The target was the metal-independent phosphoserine phosphatase (IPSP) from Arabidopsis thaliana.

Target sequence: MGHEWIDAEREFKWSEDVKVESEVTEIVLVRHGETTWNAAGRIQGQIESDLNEVGLKQAVAIAERLGKEERPVAVYSSDLKRAKDTALMIAKTCFCPEVIEVPDLKERHVGSLQGLYWKEGAEKEPEAYSAFFSSQNDLEIPGGGESFDQLADRSMDALEQIAKKHKGERVIVVTHGGVLRAIYLRITQASSAGKLLNASVNVVHLRDQKWIIDSWSDVSHLSSVGFLQRGFDGDAKP

Starting nanobody (VHH), numbered sequentially along the chain: EVQLVESGGGVVQPGGSLRLSCAASGFTFSDYALYWYRQAAGIERELIASIYRGGSTKYVDSVKGRFTISRDNSENTMYLQMNSLRAEDTGLYYCAKESYRVYDSSGHTLEYFDYWGQGTLVTVSS

Co-folded model of the target and the binder:
């Protein structure tokens, strides 16, 4: 089974428990709060859009939840404003003095789809739309967009670098639906990450150089605030 | 002691080629994504190419198709092959291993954490 048994519990417990527990790094991945373009069903990618009134309330709800949990040692964010604004709320409430901006955590560049409404993507930009939903992982989205591999490589590298700096610690990372999907798929080798809801909490652990999903797509803190049901659904077909 | 040392810069005619190298020490090279930046006179440094541990690469539009980033993990060296050089490519070229910025909880920038080389000068002139 790979587990150490506890027949010398009194003597080795101090050693075995400390080694096992001190080596677990916990990264709490947060999708930013709802934006005006989220509510409109409009594709952002790397285009800036502000948190709307619901998104601000969601950021408060996330921050209050995380402030009641074990306090993180740091808060990380993508360089896009919607993620930074969510992260700043969390950092303030969790008494973290700094937010660390990581450009490689920015949302996927989705090429000529950026700025379109989701409902019009297939009609107006059929090649880019097809590329976004393609299972070909090295296919770049027309219009300067990133392939899945480009997104996933930079997302995992950012995650690994954060984990390396925080062995045995707990940190918060605020990012985007596409980044969360890429991380999930790379860790699990699954075919789908499900829906990635605005303001969801997604917890991963690194132990003994192995990534484990602890929980995913948790919105329990949003019961009174609410959230868009459609979420980020990059796995869904039209 | 992280060290990044760029080399391979020089003077070249438009349309020419150069190959830049970045020799790295003081860290586990294969564990990091690596980056090339450039800085023209009077302009802020610009990220122009990235290479990730998974092997994917990314380029700014102005160099895509002309420049190729690569790495040799066994030699702890990153390269930038620059073809079809133009006058606007003139500048100081830096390699880097991390690029992030720190804010306080009120949103004011505190500092940058970037590990840079000293740069190598590329001059494209006729």
């Amino acid at each position: 089974m790979g587990h150490e048994w506890i027949d010398a519990e009194r003597e080795f417990k101090w050693s075995e428990d400390v080694k096992v527990e001190s080596e677990v790094t916990e990264i709490v991945l947060v999708r930013h709060g709802e934006t005006t373009w989220n509510a409109a069903g409009r594709i952002q990618g790397q285009i800036e859009s502000d948190l709307n009134e619901v998104g601000l309330k969601q950021a408060v709800a996330i921050a209050e939840r995380l402030g009641k949990e074990e306090r993180p040692v740091a808060v990380y964010s993508s360089d896009l404003k919607r993620a930074k604004d969510t992260a700043l709320m969390i950092a303030k409430t969790c008494f973290c003095p700094e937010v660390i901006e990581v450009p490689d955590l920015k949302e996927r560049h989705v090429g000529s789809l950026q700025g379109l409404y989701w409902k019009e993507g297939a009609e107006k930009e059929p090649e880019a739309y097809s590329a976004f939903f393609s299972s070909q992982n090295d296919l770049e989205i027309p219009g300067g967009g990133e392939s899945f591999d480009q997104l996933a490589d930079r997302s995992m590298d950012a995650l690994e670098q954060i984990a390396k700096k925080h062995k045995g610690e707990r940190v918060i990372v605020v990012t985007h639906g596409g980044v969360l999907r890429a991380i999930y798929l790379r860790i699990t080798q699954a075919s789908s990450a499900g829906k990635l809801l605005n303001a969801s909490v997604n917890v991963v652990h690194l132990r003994d150089q192995k990534w484990i999903i602890d929980s995913w797509s948790d919105v329990s803190h949003l019961s009174s605030v609410g959230f868009l049901q459609r979420g980020f659904d990059g796995d869904a077909k039209p | 002691e992280v060290q990044l040392v760029e080399s391979g810069g020089g003077v070249v005619q438009p349309g020419g080629s150069l190959r830049l190298s970045c020799a790295a020490s003081g860290f586990t090279f294969s564990d990091y994504a690596l980056y090339w930046y450039r800085q023209a006179a009077g302009i802020e440094r610009e990220l122009i190419a990235s290479i990730y541990r998974g092997g994917s690469t990314k380029y700014v539009d102005s160099v895509k198709g002309r420049f190729t980033i690569s790495r040799d993990n066994s030699e702890n060296t990153m390269y930038l092959q620059m073809n079809s050089l133009r006058a606007e490519d003139t500048g100081l070229y830096y390699c880097a291993k991390e690029s992030y910025r720190v804010y306080d909880s009120s949103g004011h920038t505190l500092e940058y954490f970037d590990y840079w080389g000293q740069g190598t000068l590329v001059t494209v002139s006729s």

All structures and binding effects here were predicted from computer models of the interface, and none was measured.

The first step was Tyr100Lys in the binder's CDR3, where the tyrosine lay against target Ile100 and hydrogen-bonded to target Lys165. With this mutation, the binder was predicted to bind far less tightly, so the starting design remained the template, the best design so far. The mutant could not be placed reliably on the target. Lysine probably covered the isoleucine less well than a ring did, and it would have brought a positive charge toward another lysine.

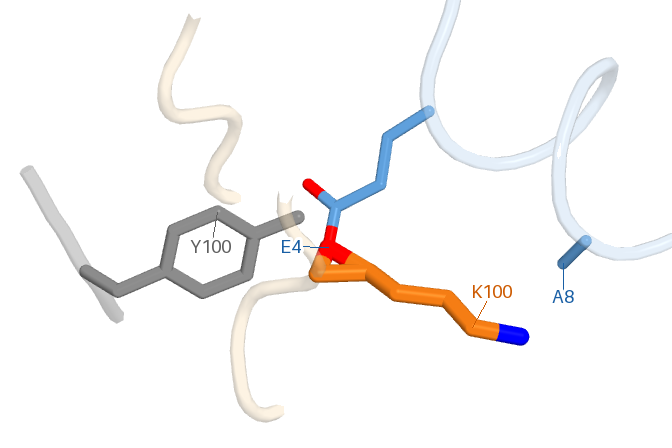
Tyr100Lys with the earlier binder overlaid on the new pose, showing the old side chain in gray, the new one in orange, and target Glu4 and Ala8 in blue. Here and below, any dashes link polar atoms that lie close in one sampled model; the discussion ignores those that don't recur across predictions.

Next came Lys58Asn in CDR2. The lysine formed a salt bridge with target Glu146 but also sat near the positive charge of target Arg154. According to the structural model, the mutation increased binding, and it entered the template. Asn58 held on to target Glu146 through a hydrogen bond. With charges of both signs nearby, a neutral amide likely kept a useful contact while avoiding the repulsion.

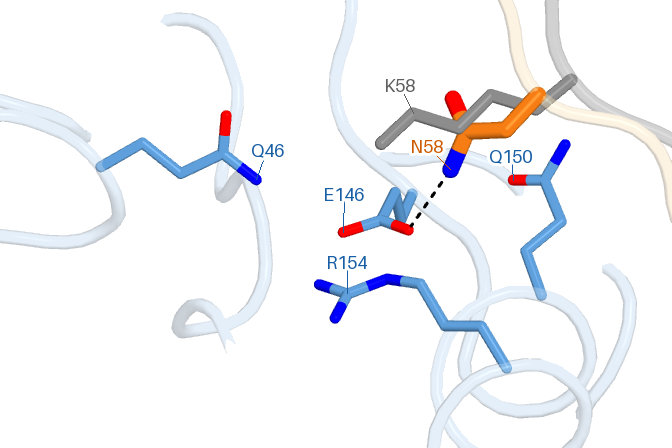
Lys58Asn with target Gln46, Glu146, Gln150 and Arg154.

Step three was Tyr52Gln, also in CDR2. This tyrosine hydrogen-bonded to target Asp104 and rested against that residue and Asp153, Arg154 and Asp157 of a target helix. The model indicated a much weaker interface, and the tyrosine stayed. No dependable binding pose emerged. Glutamine can form hydrogen bonds too, so the missing ingredient was probably the broad, rigid ring.

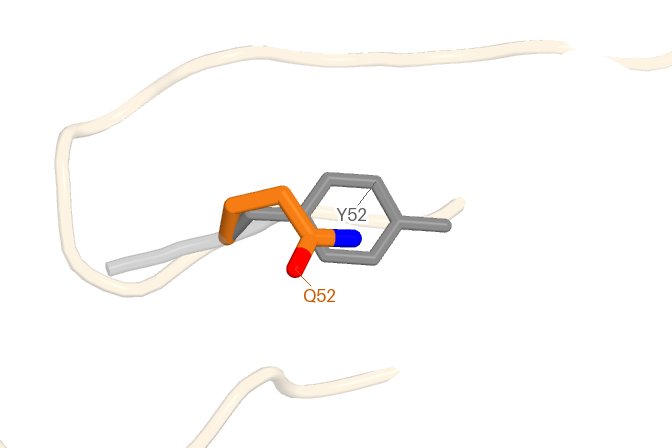
Tyr52Gln with the earlier binder overlaid on the new pose and no target residue near enough to draw.

Step four combined Ser50Arg + Ser99Arg. Ser50 in CDR2 had no consistent target contact, while Ser99 in CDR3 only grazed target Pro103. With both arginines, the modelled binder appeared to bind far less tightly, and the pair was dropped. Its position on the target became uncertain. One or both long side chains may have lacked room, but this step alone could not separate them.

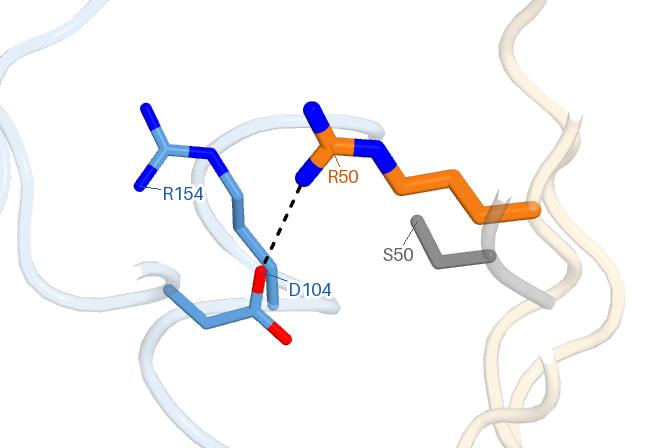
Ser50Arg with target Asp104 and Arg154.

Step five made Ser99Arg alone, again replacing the serine beside target Pro103. This increased predicted binding and was carried forward. Arg99 lay against the proline and formed a salt bridge with target Asp104, which apparently outweighed its closeness to the positive target Lys106. The comparison also traced the previous loss to Ser50Arg, at least when Arg99 was present.

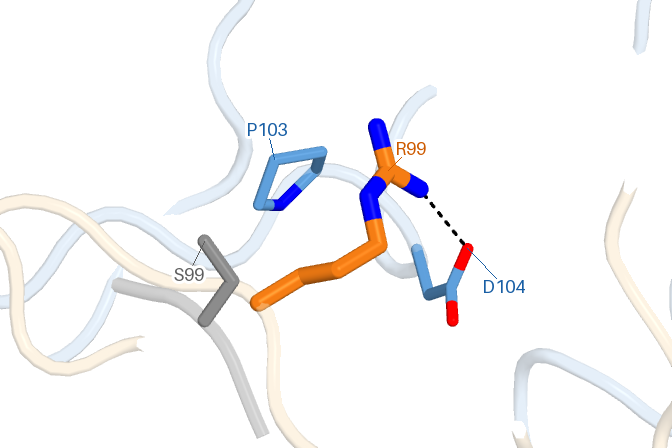
Ser99Arg with target Pro103 and Asp104.

Step six, Glu98Arg + Arg99Ser, moved the arginine one place back along CDR3. Glu98 had formed a salt bridge with target Lys165, and Arg99 had engaged target Pro103 and Asp104. The model said this greatly weakened the interface, so the template was unchanged. There was no convincing docked arrangement. Since Ser99 had been tolerated earlier, the likely extra damage came from the charge reversal at position 98, which would turn attraction to target Lys165 into repulsion.

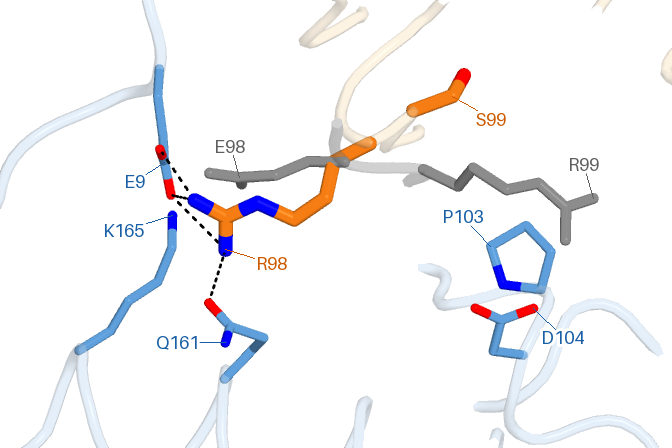
Glu98Arg + Arg99Ser with target Glu9, Pro103, Asp104, Gln161 and Lys165.

Step seven was Ser50Arg + Arg99Ser + Tyr100Trp. In the template, Ser50 had no regular partner, Arg99 paired with target Asp104, and Tyr100 touched target Ile100, Val102 and Lys165. With these mutations, the binder was expected to bind much less tightly, and the set was discarded. The model again failed to settle on a pose. Arginine at position 50 and the removal of a salt bridge were both plausible causes, leaving the tryptophan's effect unknown.

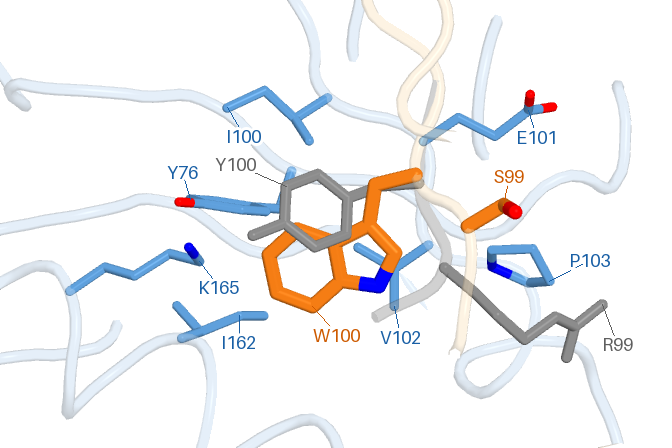
Arg99Ser + Tyr100Trp with target Tyr76, Ile100, Val102, Pro103, Ile162 and Lys165.

Step eight tested Tyr100Trp by itself, at the same contact with target Ile100, Val102 and Lys165. According to the model, it increased binding, and this became the template. Trp100 kept those three partners and also reached target Tyr76, Gln161 and Ile162, spanning strand and helix residues. A larger, more hydrophobic ring system probably suited this partly nonpolar patch, which would also fit the poor showing of lysine.

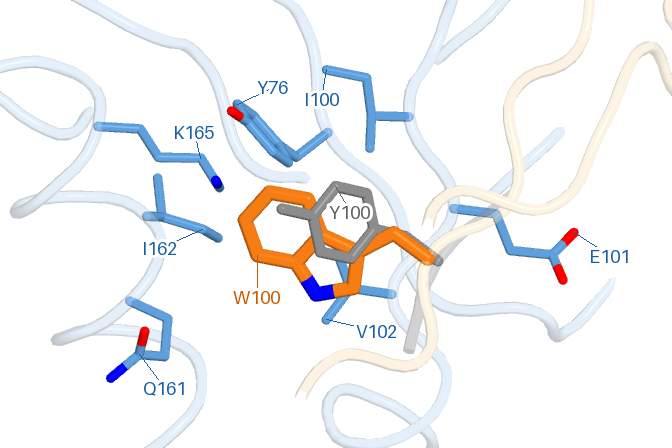
Tyr100Trp with target Tyr76, Ile100, Val102, Gln161, Ile162 and Lys165.

Step nine was Ser50Arg + Arg99Ser + Trp100Tyr. It replaced the noncontacting serine, the arginine paired with target Asp104, and the tryptophan covering the patch around target Ile100. The computed interface was far weaker, and the template stood. The binder shifted, with Arg50 only brushing target Glu146 and Tyr100 now lying on target Glu101 and Pro103. Binder Tyr52 lost its hydrogen bond to target Asp104, and binder Glu98 came close to that same acid. This variant amounted to the step-two design plus Ser50Arg, so the arginine appeared to displace the binder, on top of two earlier gains being undone.

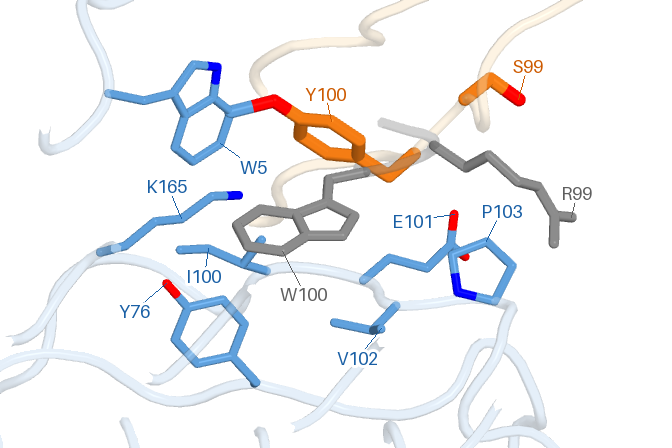
Arg99Ser + Trp100Tyr with target Tyr76, Ile100, Glu101, Val102, Pro103 and Lys165.

Step ten, Trp100Phe + Tyr103Phe, changed two CDR3 rings. Trp100 covered the patch just described, while Tyr103 hydrogen-bonded to target Ser77 and lay against target Lys84, Leu88, Val99 and Glu101. With two phenylalanines, the binder was predicted to bind about as tightly, and the template was retained. Phe100 touched only target Ile100, Val102 and Lys165. Phe103 lost the bond to the serine but kept its other partners and added target Ile100. Hydrophobic rings seemed sufficient here, although one mutation could have offset the other.

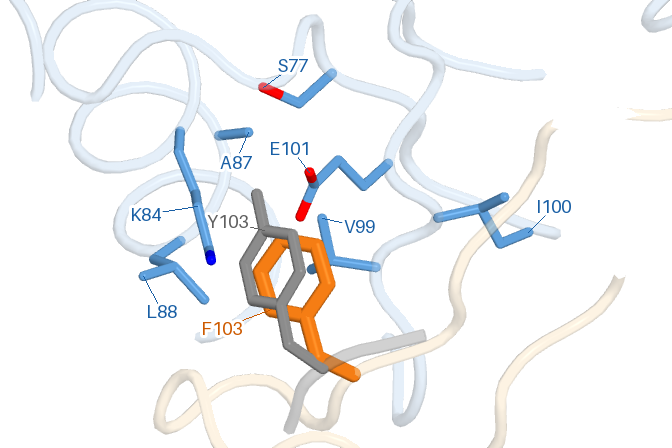
Tyr103Phe with target Ser77, Lys84, Leu88, Val99, Ile100 and Glu101.

Step eleven was Leu34Met + Val60Ala + Tyr112Lys, in CDR1, the framework and CDR3 respectively. None of the old residues made lasting contact with the target. According to the model, binding was essentially unaffected, and the set was not adopted. The new side chains also stayed off the target, and the contacts gained and lost elsewhere may simply have balanced out.

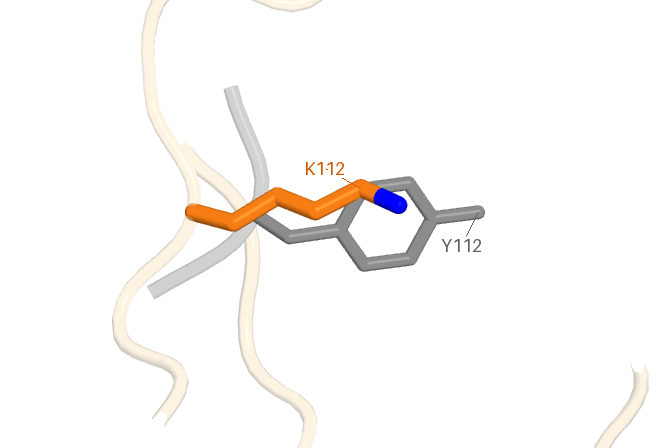
Tyr112Lys, with no target residue near enough to draw.

Step twelve, Leu34Met + His108Lys + Leu110Val + Tyr112Lys, changed one CDR1 and three CDR3 residues, all without a stable target partner in the template. The model said the interface was slightly stronger, so all four were carried forward. None of the replacements engaged the target. Elsewhere, binder Val102 gained contact with target Ile100 and binder Tyr103 hydrogen-bonded to the backbone of target Lys84, while binder Ser105 lost its backbone bond to target Pro97. A small loop adjustment was possible, but the contacts gave no clear explanation and no single mutation could be credited.

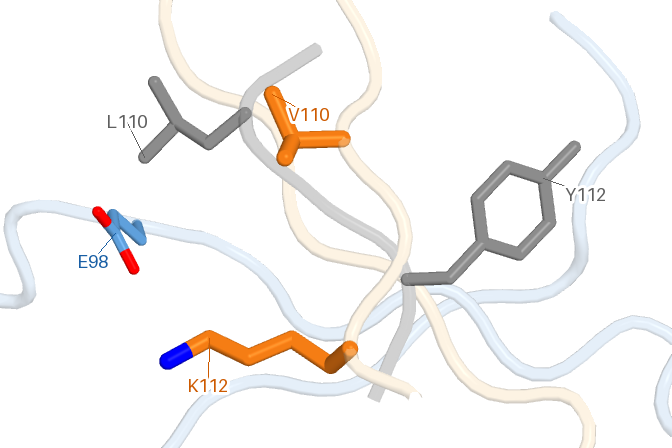
Leu110Val + Tyr112Lys with target Glu98.

Step thirteen was Tyr32Leu + Tyr103Gln. Tyr32 in CDR1 leaned on target Gln161 and Lys164, and Tyr103 contacted target Ser77, Lys84, Leu88, Val99 and Glu101. With both rings replaced, the modelled binder appeared to bind about as tightly, and the template stayed as it was. Leu32 only skimmed its partners, and Gln103 had no consistent contact. New hydrogen bonds from binder Lys97 and Glu98 to target Gln161 may have compensated, but the contacts did not really explain why so much could be lost at so little cost.

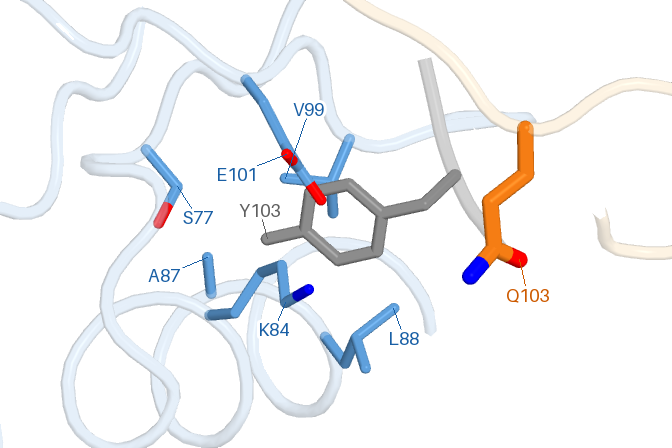
Tyr103Gln with target Ser77, Lys84, Ala87, Leu88, Val99 and Glu101.

Step fourteen was Arg53Lys in CDR2. The arginine lay across target Asp157 and Glu160, making a salt bridge and a backbone hydrogen bond to the aspartate. According to the model, the mutation slightly decreased binding, so it was not kept. Lys53 retained the backbone bond but moved its salt bridge to target Glu160, and binder Asn58 lost its bond to target Glu146. Arginine's flat, broad charged group may have fitted this acidic stretch a little better.

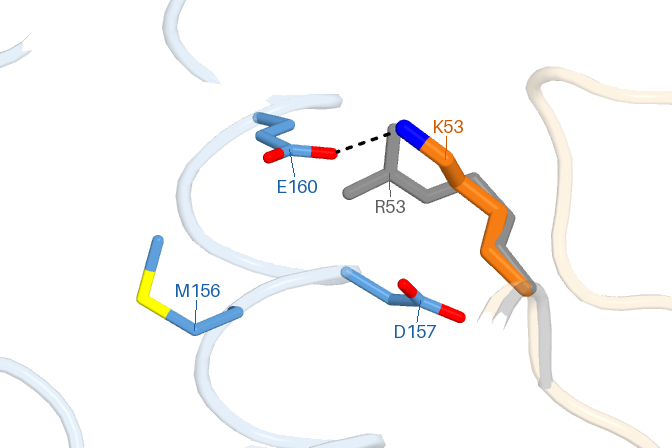
Arg53Lys with target Met156, Asp157 and Glu160.

The best design overall was the template from step twelve, which was predicted to bind far better than the start and had a confidently modelled interface. It carried Leu34Met + Lys58Asn + Ser99Arg + Tyr100Trp + His108Lys + Leu110Val + Tyr112Lys.

Final sequence: EVQLVESGGGVVQPGGSLRLSCAASGFTFSDYAMYWYRQAAGIERELIASIYRGGSTNYVDSVKGRFTISRDNSENTMYLQMNSLRAEDTGLYYCAKERWRVYDSSGKTVEKFDYWGQGTLVTVSS

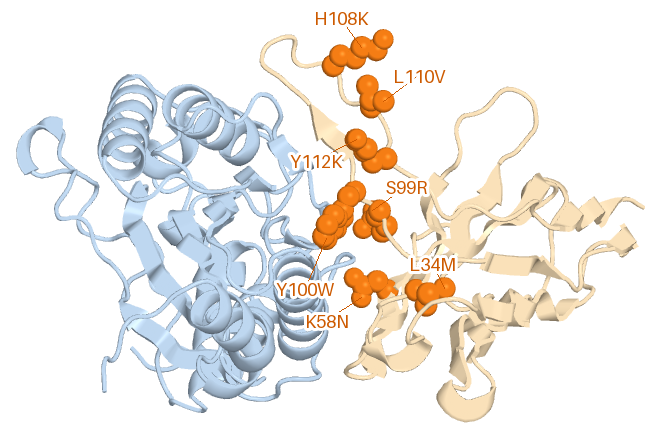
The final complex, with the target in pale blue, the binder in pale orange, and side chains that differ from the start as orange spheres.

For this target, the predictions favored an interface carried mainly by CDR2 and the first part of CDR3. In CDR2, that meant tyrosine at 52 against the target helix bearing Asp153 and Asp157, arginine slightly ahead of lysine at 53, and a neutral hydrogen-bonding residue at 58 near target Glu146 and Arg154. In CDR3, it meant an acid at 98 for target Lys165, arginine at 99 for target Asp104, and a hydrophobic aromatic at 100 over target Ile100 and Val102, with tryptophan the best supported. Binder positions 32 and 103 were more forgiving than their contacts suggested, and mutations at 34, 60, 108, 110 and 112 made little difference in the combinations tried. The predictions argued against lysine at binder position 100, reversing the charge at 98, losing the ring at 52, and putting arginine at 50, even though the serine there made no lasting contact with the target.